The target was the DUF4298 domain-containing protein from Jeotgalibaca dankookensis.

Target sequence: MDALERVKRMQGKLTQAQKTLDNFENYLKKFESEQTNIHSLIDYYGQDEWHQDRQIFNDPVLGEDPVNDLLIDNHQLTIKMLEIATKIIKNNRE

Starting nanobody binder, numbered sequentially along the chain: QVQLVESGGGVVQAGGSLRLSCAASGSSLLNSRVAWYRQAPGNVRRLVAAIVVVVGLTNYEDSVRGRFTISRDNAENTVSLQMNSLKPEDTAIYYCNVKLRNRFEKIREESWGQGTQVTVSS

In silico complex, binder last:
Amino acid sequence: MDALERVKRMQGKLTQAQKTLDNFENYLKKFESEQTNIHSLIDYYGQDEWHQDRQIFNDPVLGEDPVNDLLIDNHQLTIKMLEIATKIIKNNRE
Amino acid sequence: QVQLVESGGGVVQAGGSLRLSCAASGSSLLNSRVAWYRQAPGNVRRLVAAIVVVVGLTNYEDSVRGRFTISRDNAENTVSLQMNSLKPEDTAIYYCNVKLRNRFEKIREESWGQGTQVTVSS
């Protein structure tokens, strides 16, 4: 591999890495703000108004699974972020 | 595959109490929604109570709210249903249901126990 090809390949890696970090920062902000909506769903699901509303409507939020699935997914994603971050921090300690 | 064993059913007088237990083996219940369903003769299986185990969020059918309590014991990998102030209309076969979900490992499975009979005499 000649030097020009090596430099272009490494420049490509730099550009891709920075783009990935910029996108992740944007979604990390959105993930943090979304916890407010998730908290509202926790307060609603299975409580008096949820039971009253499902006598009248059949929207998915009134079903058994969608809110439960979201809560499990949110927790699993939160744990996955901690796992990834921990591995990265440990690997950077040399 | 998670395997489920229900216990605690039986015959009780109206106004009495029973505690059902659903013990799981083969997988942790932490990443699951666990529920109790019941089926009276000639009827469809209906939800009684559910818990999202990792967060402890519960949901109850209207007819059992205030009388039944679903709870978890993570150390024993068990979910229980405390049934108080039992009525004859609570008579049914009670089934434990587990929905395991892990989006990162692409796991989505559902398991049912064999059922336990609860009979409430007047």

All structures, and all gains, losses and ties in binding, were computed rather than measured.

## Variant 1: R33K/R108H

Binder R33, in CDR1, formed a salt bridge with target E64 and rested against N68, while binder R108, in CDR3, paired with target D69. The variant was predicted to bind about as tightly as the parent, which was retained. K33 kept the positive charge and the old contacts, and also reached target D65. H108 made no lasting contact, so the bridge to D69 appeared dispensable here, unless K33 compensated.

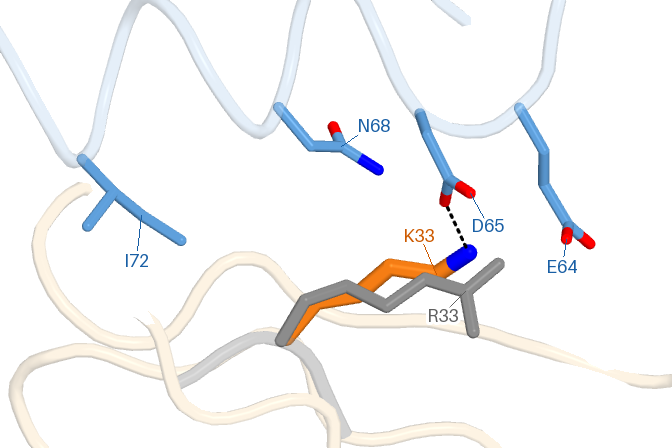
R33K near target E64, D65 and N68, with the old side chain in gray, the new one in orange and target residues in blue. Here and below, any dashes link polar atoms that lie close in one sampled model; the text follows the consensus of the predictions, so the two can differ.

## Variant 2: L100I/R101K

In the binder's CDR3, L100 had no steady partner. R101 lay against target D69 and I72, formed salt bridges with D69 and D73, and hydrogen-bonded to Q76 through backbone. In sum, the prediction was a neutral change, and the parent stayed. I100 remained out of contact. K101 lost the I72 packing and D69 bridge, but kept the D73 bridge and backbone bond, which may have sufficed.

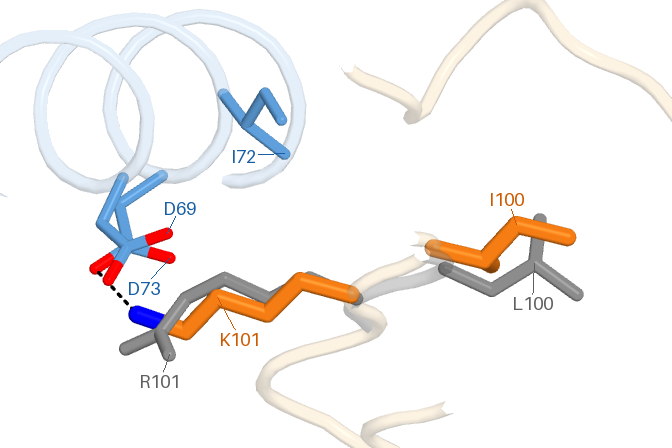
R101K and L100I, with target D69, I72 and D73.

## Variant 3: L30I/R101K

The same lysine substitution was paired with a mutation at binder L30, a CDR1 residue without stable target contacts. If these mutations were made, binding would probably be little affected, so neither was adopted. I30 found no partner, and K101 again bridged to target D73, suggesting that a long cation could stand in for arginine.

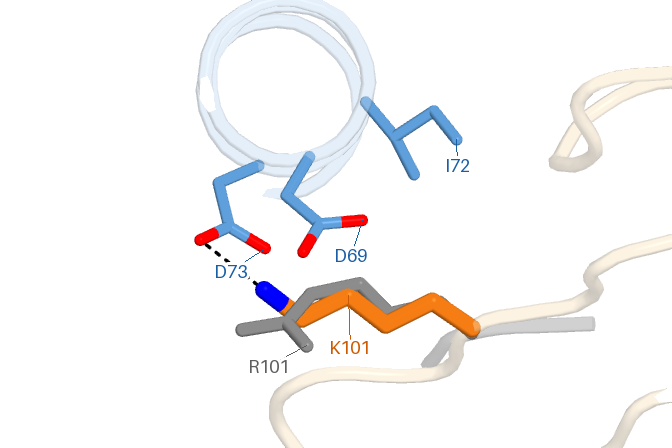
R101K beside target D69, I72 and D73.

## Variant 4: R33S/L57M

Binder R33 contacted target E64 and N68, and binder L57, in CDR2, packed against target I42 and Y45. This pair neither helped nor hurt predicted binding and was not kept. S33 gave up the salt bridge but still touched N68. M57 preserved the leucine's contacts and, along with binder V52, reached target L71. The added nonpolar packing may have offset the lost charge.

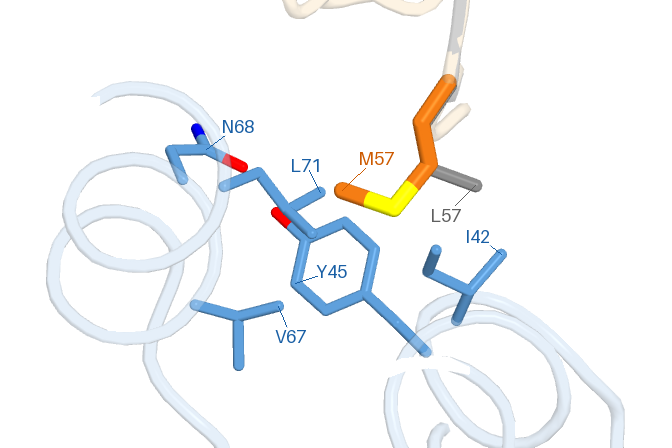
L57M among target I42, Y45 and L71.

## Variant 5: S32A/L57E

Binder S32, in CDR1, only grazed target I72, whereas L57 sat on target I42 and Y45. The complex was predicted to be weaker than the parent's, and the variant was dropped. No reliable pose emerged. Placing a carboxylate against a hydrophobic patch was the likelier cause, although S32A was not tested separately.

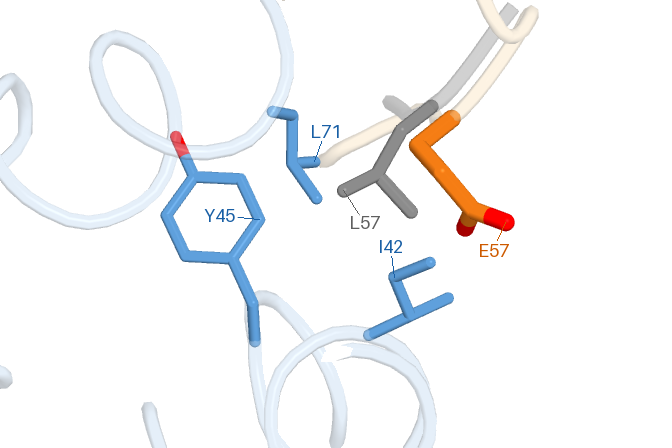
L57E with target I42, Y45 and L71.

## Variant 6: V52I/N102V

Binder V52, in CDR2, packed against target N68 and I72, and binder N102, in CDR3, against target Q76. The computed result was neutral, leaving the parent in place. I52 traded I72 for target L71, V102 only brushed Q76, and binder R33 settled against target E64. The packing seemed to have been redistributed without a net gain.

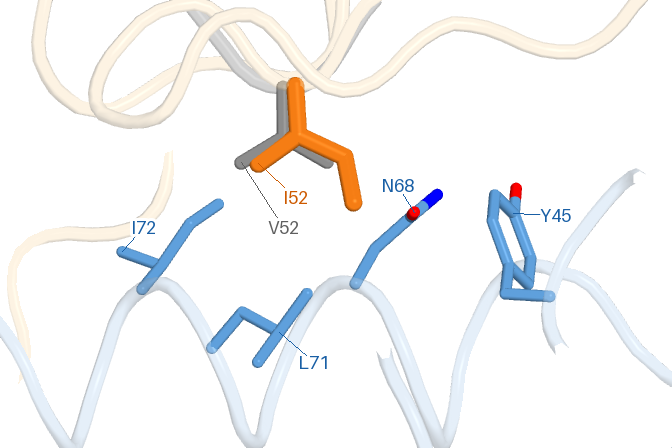
V52I near target N68, L71 and I72.

## Variant 7: L57T/F104I

Binder L57 covered target I42 and Y45, while F104, in the binder's CDR3, lay across target Q76, L77 and K80. With these mutations, binding would be expected to stay about the same, and the parent was kept. T57 held only Y45, and I104 held L77 and K80. Smaller, uncharged side chains apparently preserved enough of each contact.

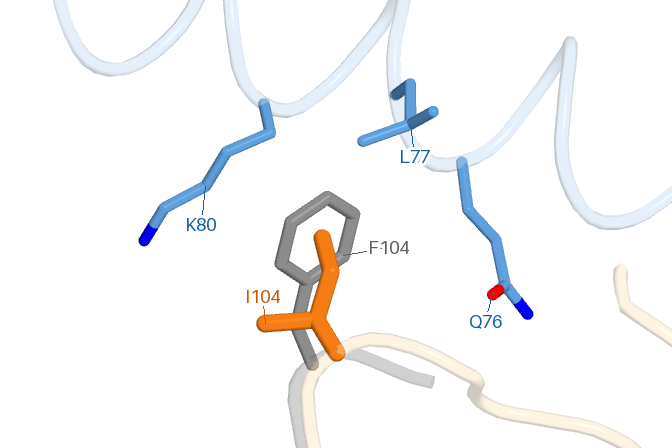
F104I against target Q76, L77 and K80.

## Variant 8: S32G/R108H

Binder S32 lightly touched target I72, and binder R108 paired with target D69. Modelling indicated neither benefit nor harm, so the parent stood. G32 remained at the edge of I72, and H108 again lacked a steady partner. Losing this bridge with a different companion mutation strengthened the inference that it contributed little to the starting design.

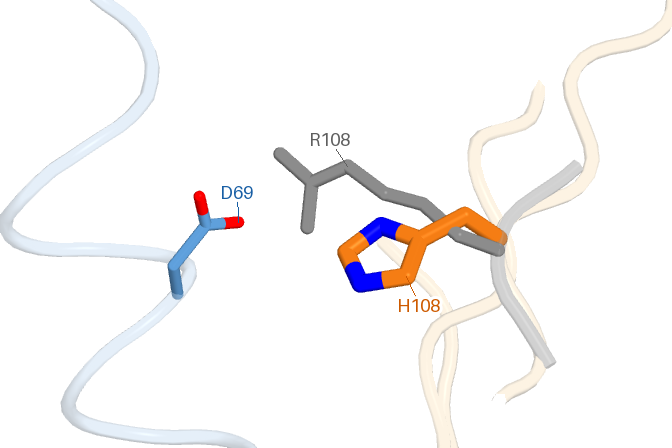
R108H and target D69.

## Variant 9: R103F/F104N

Binder R103, in CDR3, formed a salt bridge with target D73 and a backbone hydrogen bond with Q76. Its neighbor F104 packed against target Q76, L77 and K80. Predicted binding matched the parent's, and the variant was set aside. N104 lost steady contact, but F103 kept the backbone bond and lay on D73, Q76 and L77, perhaps taking over the old ring's role. Binder N31, R33 and R108 also gained packing.

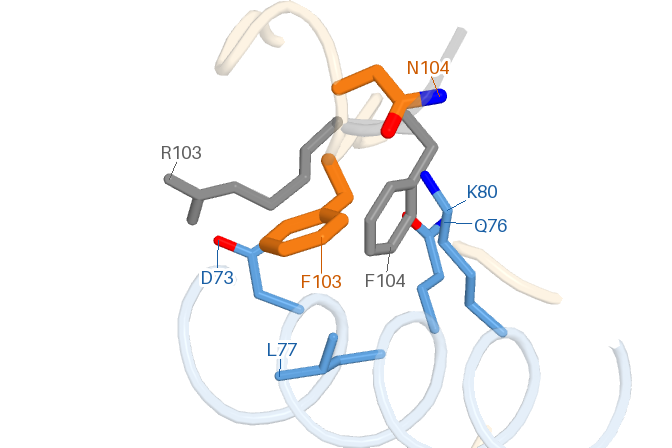
R103F and F104N, with target D73, Q76, L77 and K80.

## Variant 10: L57E/F104L

These mutations replaced binder L57, on target I42 and Y45, and binder F104, on target Q76, L77 and K80. The predicted outcome was a setback, so the parent remained. The complex could not be modelled with confidence. Because position 104 had tolerated isoleucine and asparagine, and both L57E variants fared poorly, the charge at 57 was the probable cause.

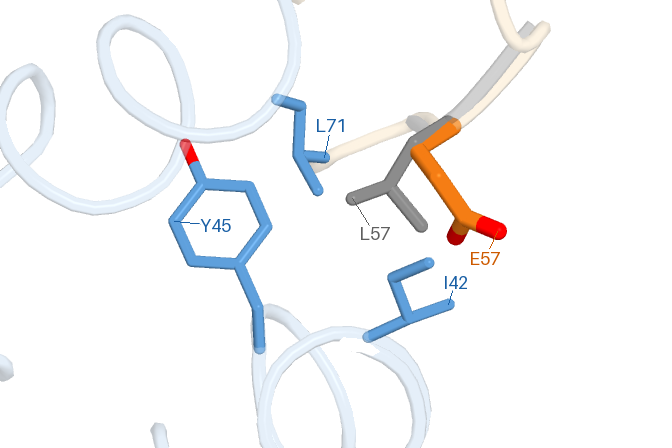
L57E beside target I42, Y45 and L71.

## Variant 11: N31D/S32G

In the binder's CDR1, N31 skimmed target I72 and Q76, and S32 skimmed I72. Making both mutations would probably leave binding unchanged, and neither was carried forward. D31 hydrogen-bonded to Q76, while G32 stayed marginal. A polar bond at the rim may have done little more than replace bonds to water.

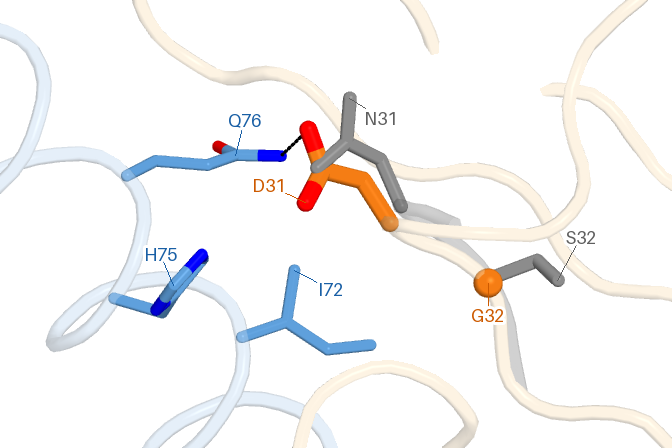
N31D and S32G, with target I72, H75 and Q76.

## Variant 12: S32D/V55Y

Binder S32 had only a glancing contact with target I72, as did binder V55, in CDR2, with target L71. The pair helped predicted binding, and this variant became the parent. Y55 packed against target I42, L71 and H75 and hydrogen-bonded to N74 and the L71 backbone, while binder L57 lost I42. D32 remained peripheral. The contacts pointed to tyrosine, whose ring could cover nonpolar surface while its hydroxyl met polar partners, but neither mutation was isolated.

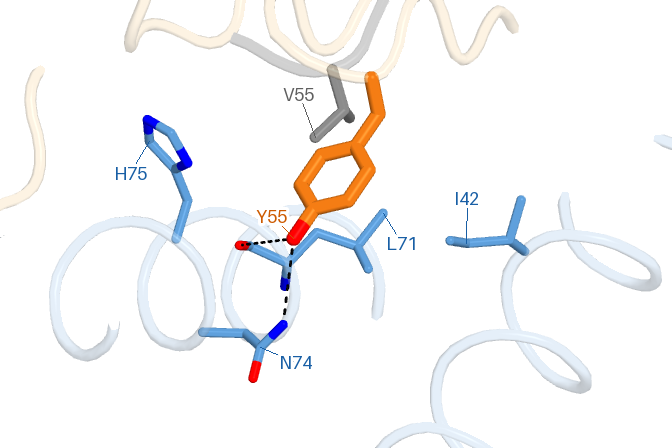
V55Y among target I42, L71, N74 and H75.

## Variant 13: Y55D/R101S

Binder Y55 lay among target I42, L71, N74 and H75, while binder R101 bridged to target D69 and D73 and packed against I72. The variant was predicted to bind far less tightly than the parent and was discarded. It yielded no dependable pose. Both a charge in place of the ring and the loss of a cation beside acidic residues were plausible causes.

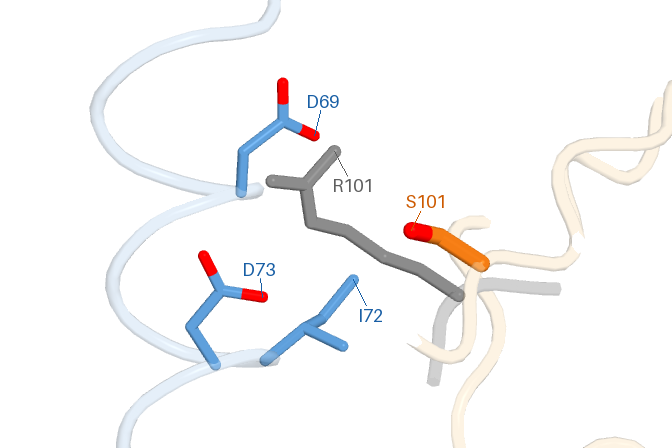
R101S near target D69, I72 and D73.

## Variant 14: N31D/F104Y

In this parent, binder N31 hydrogen-bonded to target H75, and binder F104 still lay on target Q76, L77 and K80. The computed verdict was an improvement, and both mutations were carried forward. D31 kept the bond and added packing on H75, while Y104 retained only K80. Binder E105 gained a salt bridge to K80, and binder V52 and L57 regained target I72 and I42, respectively. N31D had appeared in a neutral variant, so the benefit may have come from F104Y or the changed background.

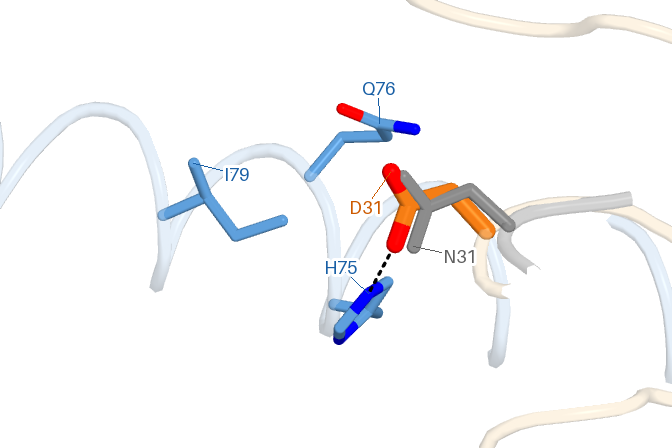
N31D with target H75, Q76 and I79.

## Variant 15: D31L/V54A

Binder D31 and V54, the latter in CDR2, both packed against target H75, and D31 also hydrogen-bonded to it. These mutations would be expected to improve binding, and the variant became the parent. L31 had no steady contact, while A54 stayed on H75. Binder D32 now engaged target I72 and Q76, and binder R33 hydrogen-bonded to target N68, although binder V52 lost I72 and R101 lost D69. The loops may have reseated, but the contacts did not clearly explain the gain.

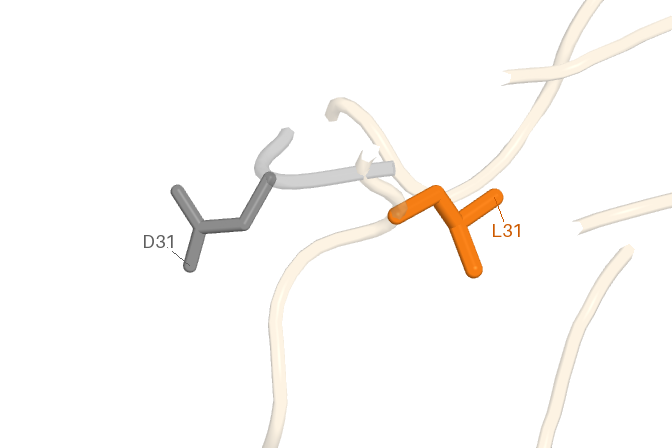
D31L, with the old binder laid onto the new pose and no target residue close enough to be drawn.

## Variant 16: N59V/R108K

Binder N59, in CDR2, hydrogen-bonded to target Y45 and H51 and packed against Y45, G46 and W50. Binder R108 now rested on target D69 and bridged to D73. The mutations severely hurt predicted binding and were rejected. V59 kept only the Y45 and G46 packing, K108 scarcely reached D69, and binder R33 and R103 lost hydrogen bonds. Valine's inability to replace the amide's bonds probably mattered, though R108 may also have become more important in this parent.

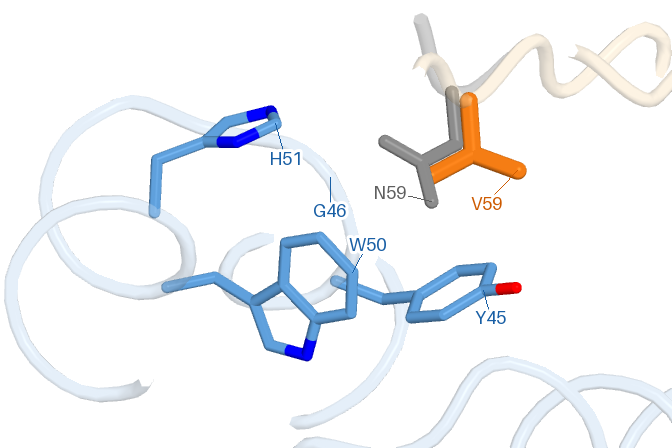
N59V near target Y45, G46, W50 and H51.

## Variant 17: R33N/R101T

Binder R33 now bridged to target D65 and hydrogen-bonded to N68, while binder R101 bridged to target D73 and packed against Q76. The modelled complex was much weaker than the parent's, so the parent was kept. N33 shifted to target I72 and T101 made only faint contacts. Binder R103 picked up D73, evidently without compensating. Since R33S had been tolerated earlier, the likelier cause was losing the cation at 101, or both charges together.

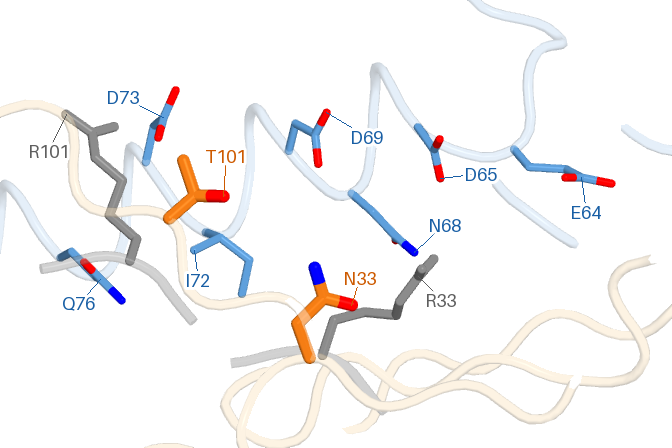
R33N and R101T, with target D65, N68, I72, D73 and Q76.

## Variant 18: N59K/R103K

Binder N59 contacted target Y45, G46, W50 and H51. Binder R103 now stretched along target Q76, I79 and K80 to a salt bridge with E83. The prediction was a major setback, and the variant was dropped. No trustworthy pose was obtained. Lysine preserved the charge at 103, whereas at 59 it replaced a compact amide with a long cation, making N59K the stronger suspect.

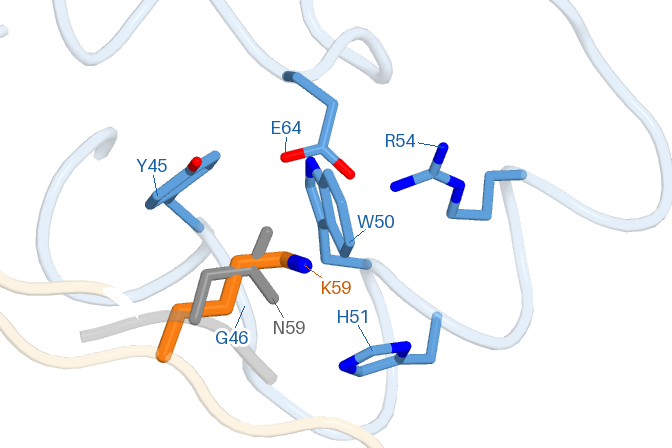
N59K with target Y45, W50, H51, R54 and E64.

## The final design and the target's preferences

The best design was variant 15, carrying N31L/S32D/V54A/V55Y/F104Y relative to the start. It was predicted to bind far better than the starting nanobody, with moderate confidence in the modelled interface.

Final sequence: QVQLVESGGGVVQAGGSLRLSCAASGSSLLLDRVAWYRQAPGNVRRLVAAIVVAYGLTNYEDSVRGRFTISRDNAENTVSLQMNSLKPEDTAIYYCNVKLRNRYEKIREESWGQGTQVTVSS

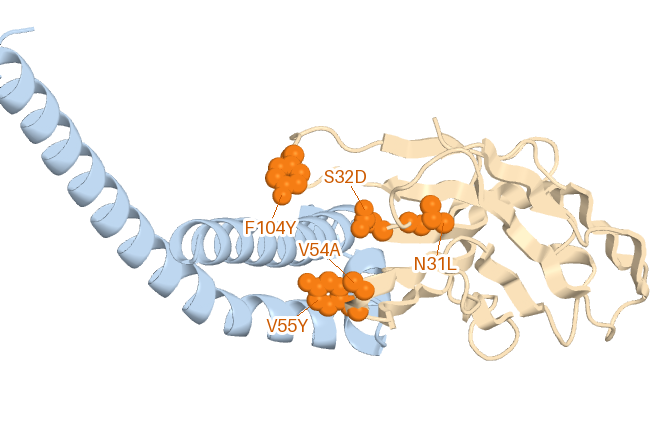
The final complex, with the target in pale blue, the binder in pale orange and side chains that differ from the start as orange spheres.

The predictions favored a binder that covered the target's I42, Y45, L71 and H75 surface with tyrosine at 55 and an uncharged residue, such as leucine or methionine, at 57. They also favored asparagine at binder 59, bonding to target Y45 and H51. Binder framework residues Y60, D62 and R65 added contacts around target H51 and D48, but were never varied.

The target's acidic stretch of D65, D69 and D73 was met by binder R33, the unvaried K99, R101 and R108. A long cation at 101 appeared most valuable, while 33 and 108 tolerated substitution in the starting design. Binder R103 and Y104 reached target K80 and E83. Positions 31, 32 and 104 accepted varied chemistry, and alanine sufficed at 54.

Because mutations came in pairs, these assignments remained inferences. The predictions argued against acidic residues at binder 55 or 57, replacing N59 with valine or lysine, and shortening 101 to a small neutral side chain.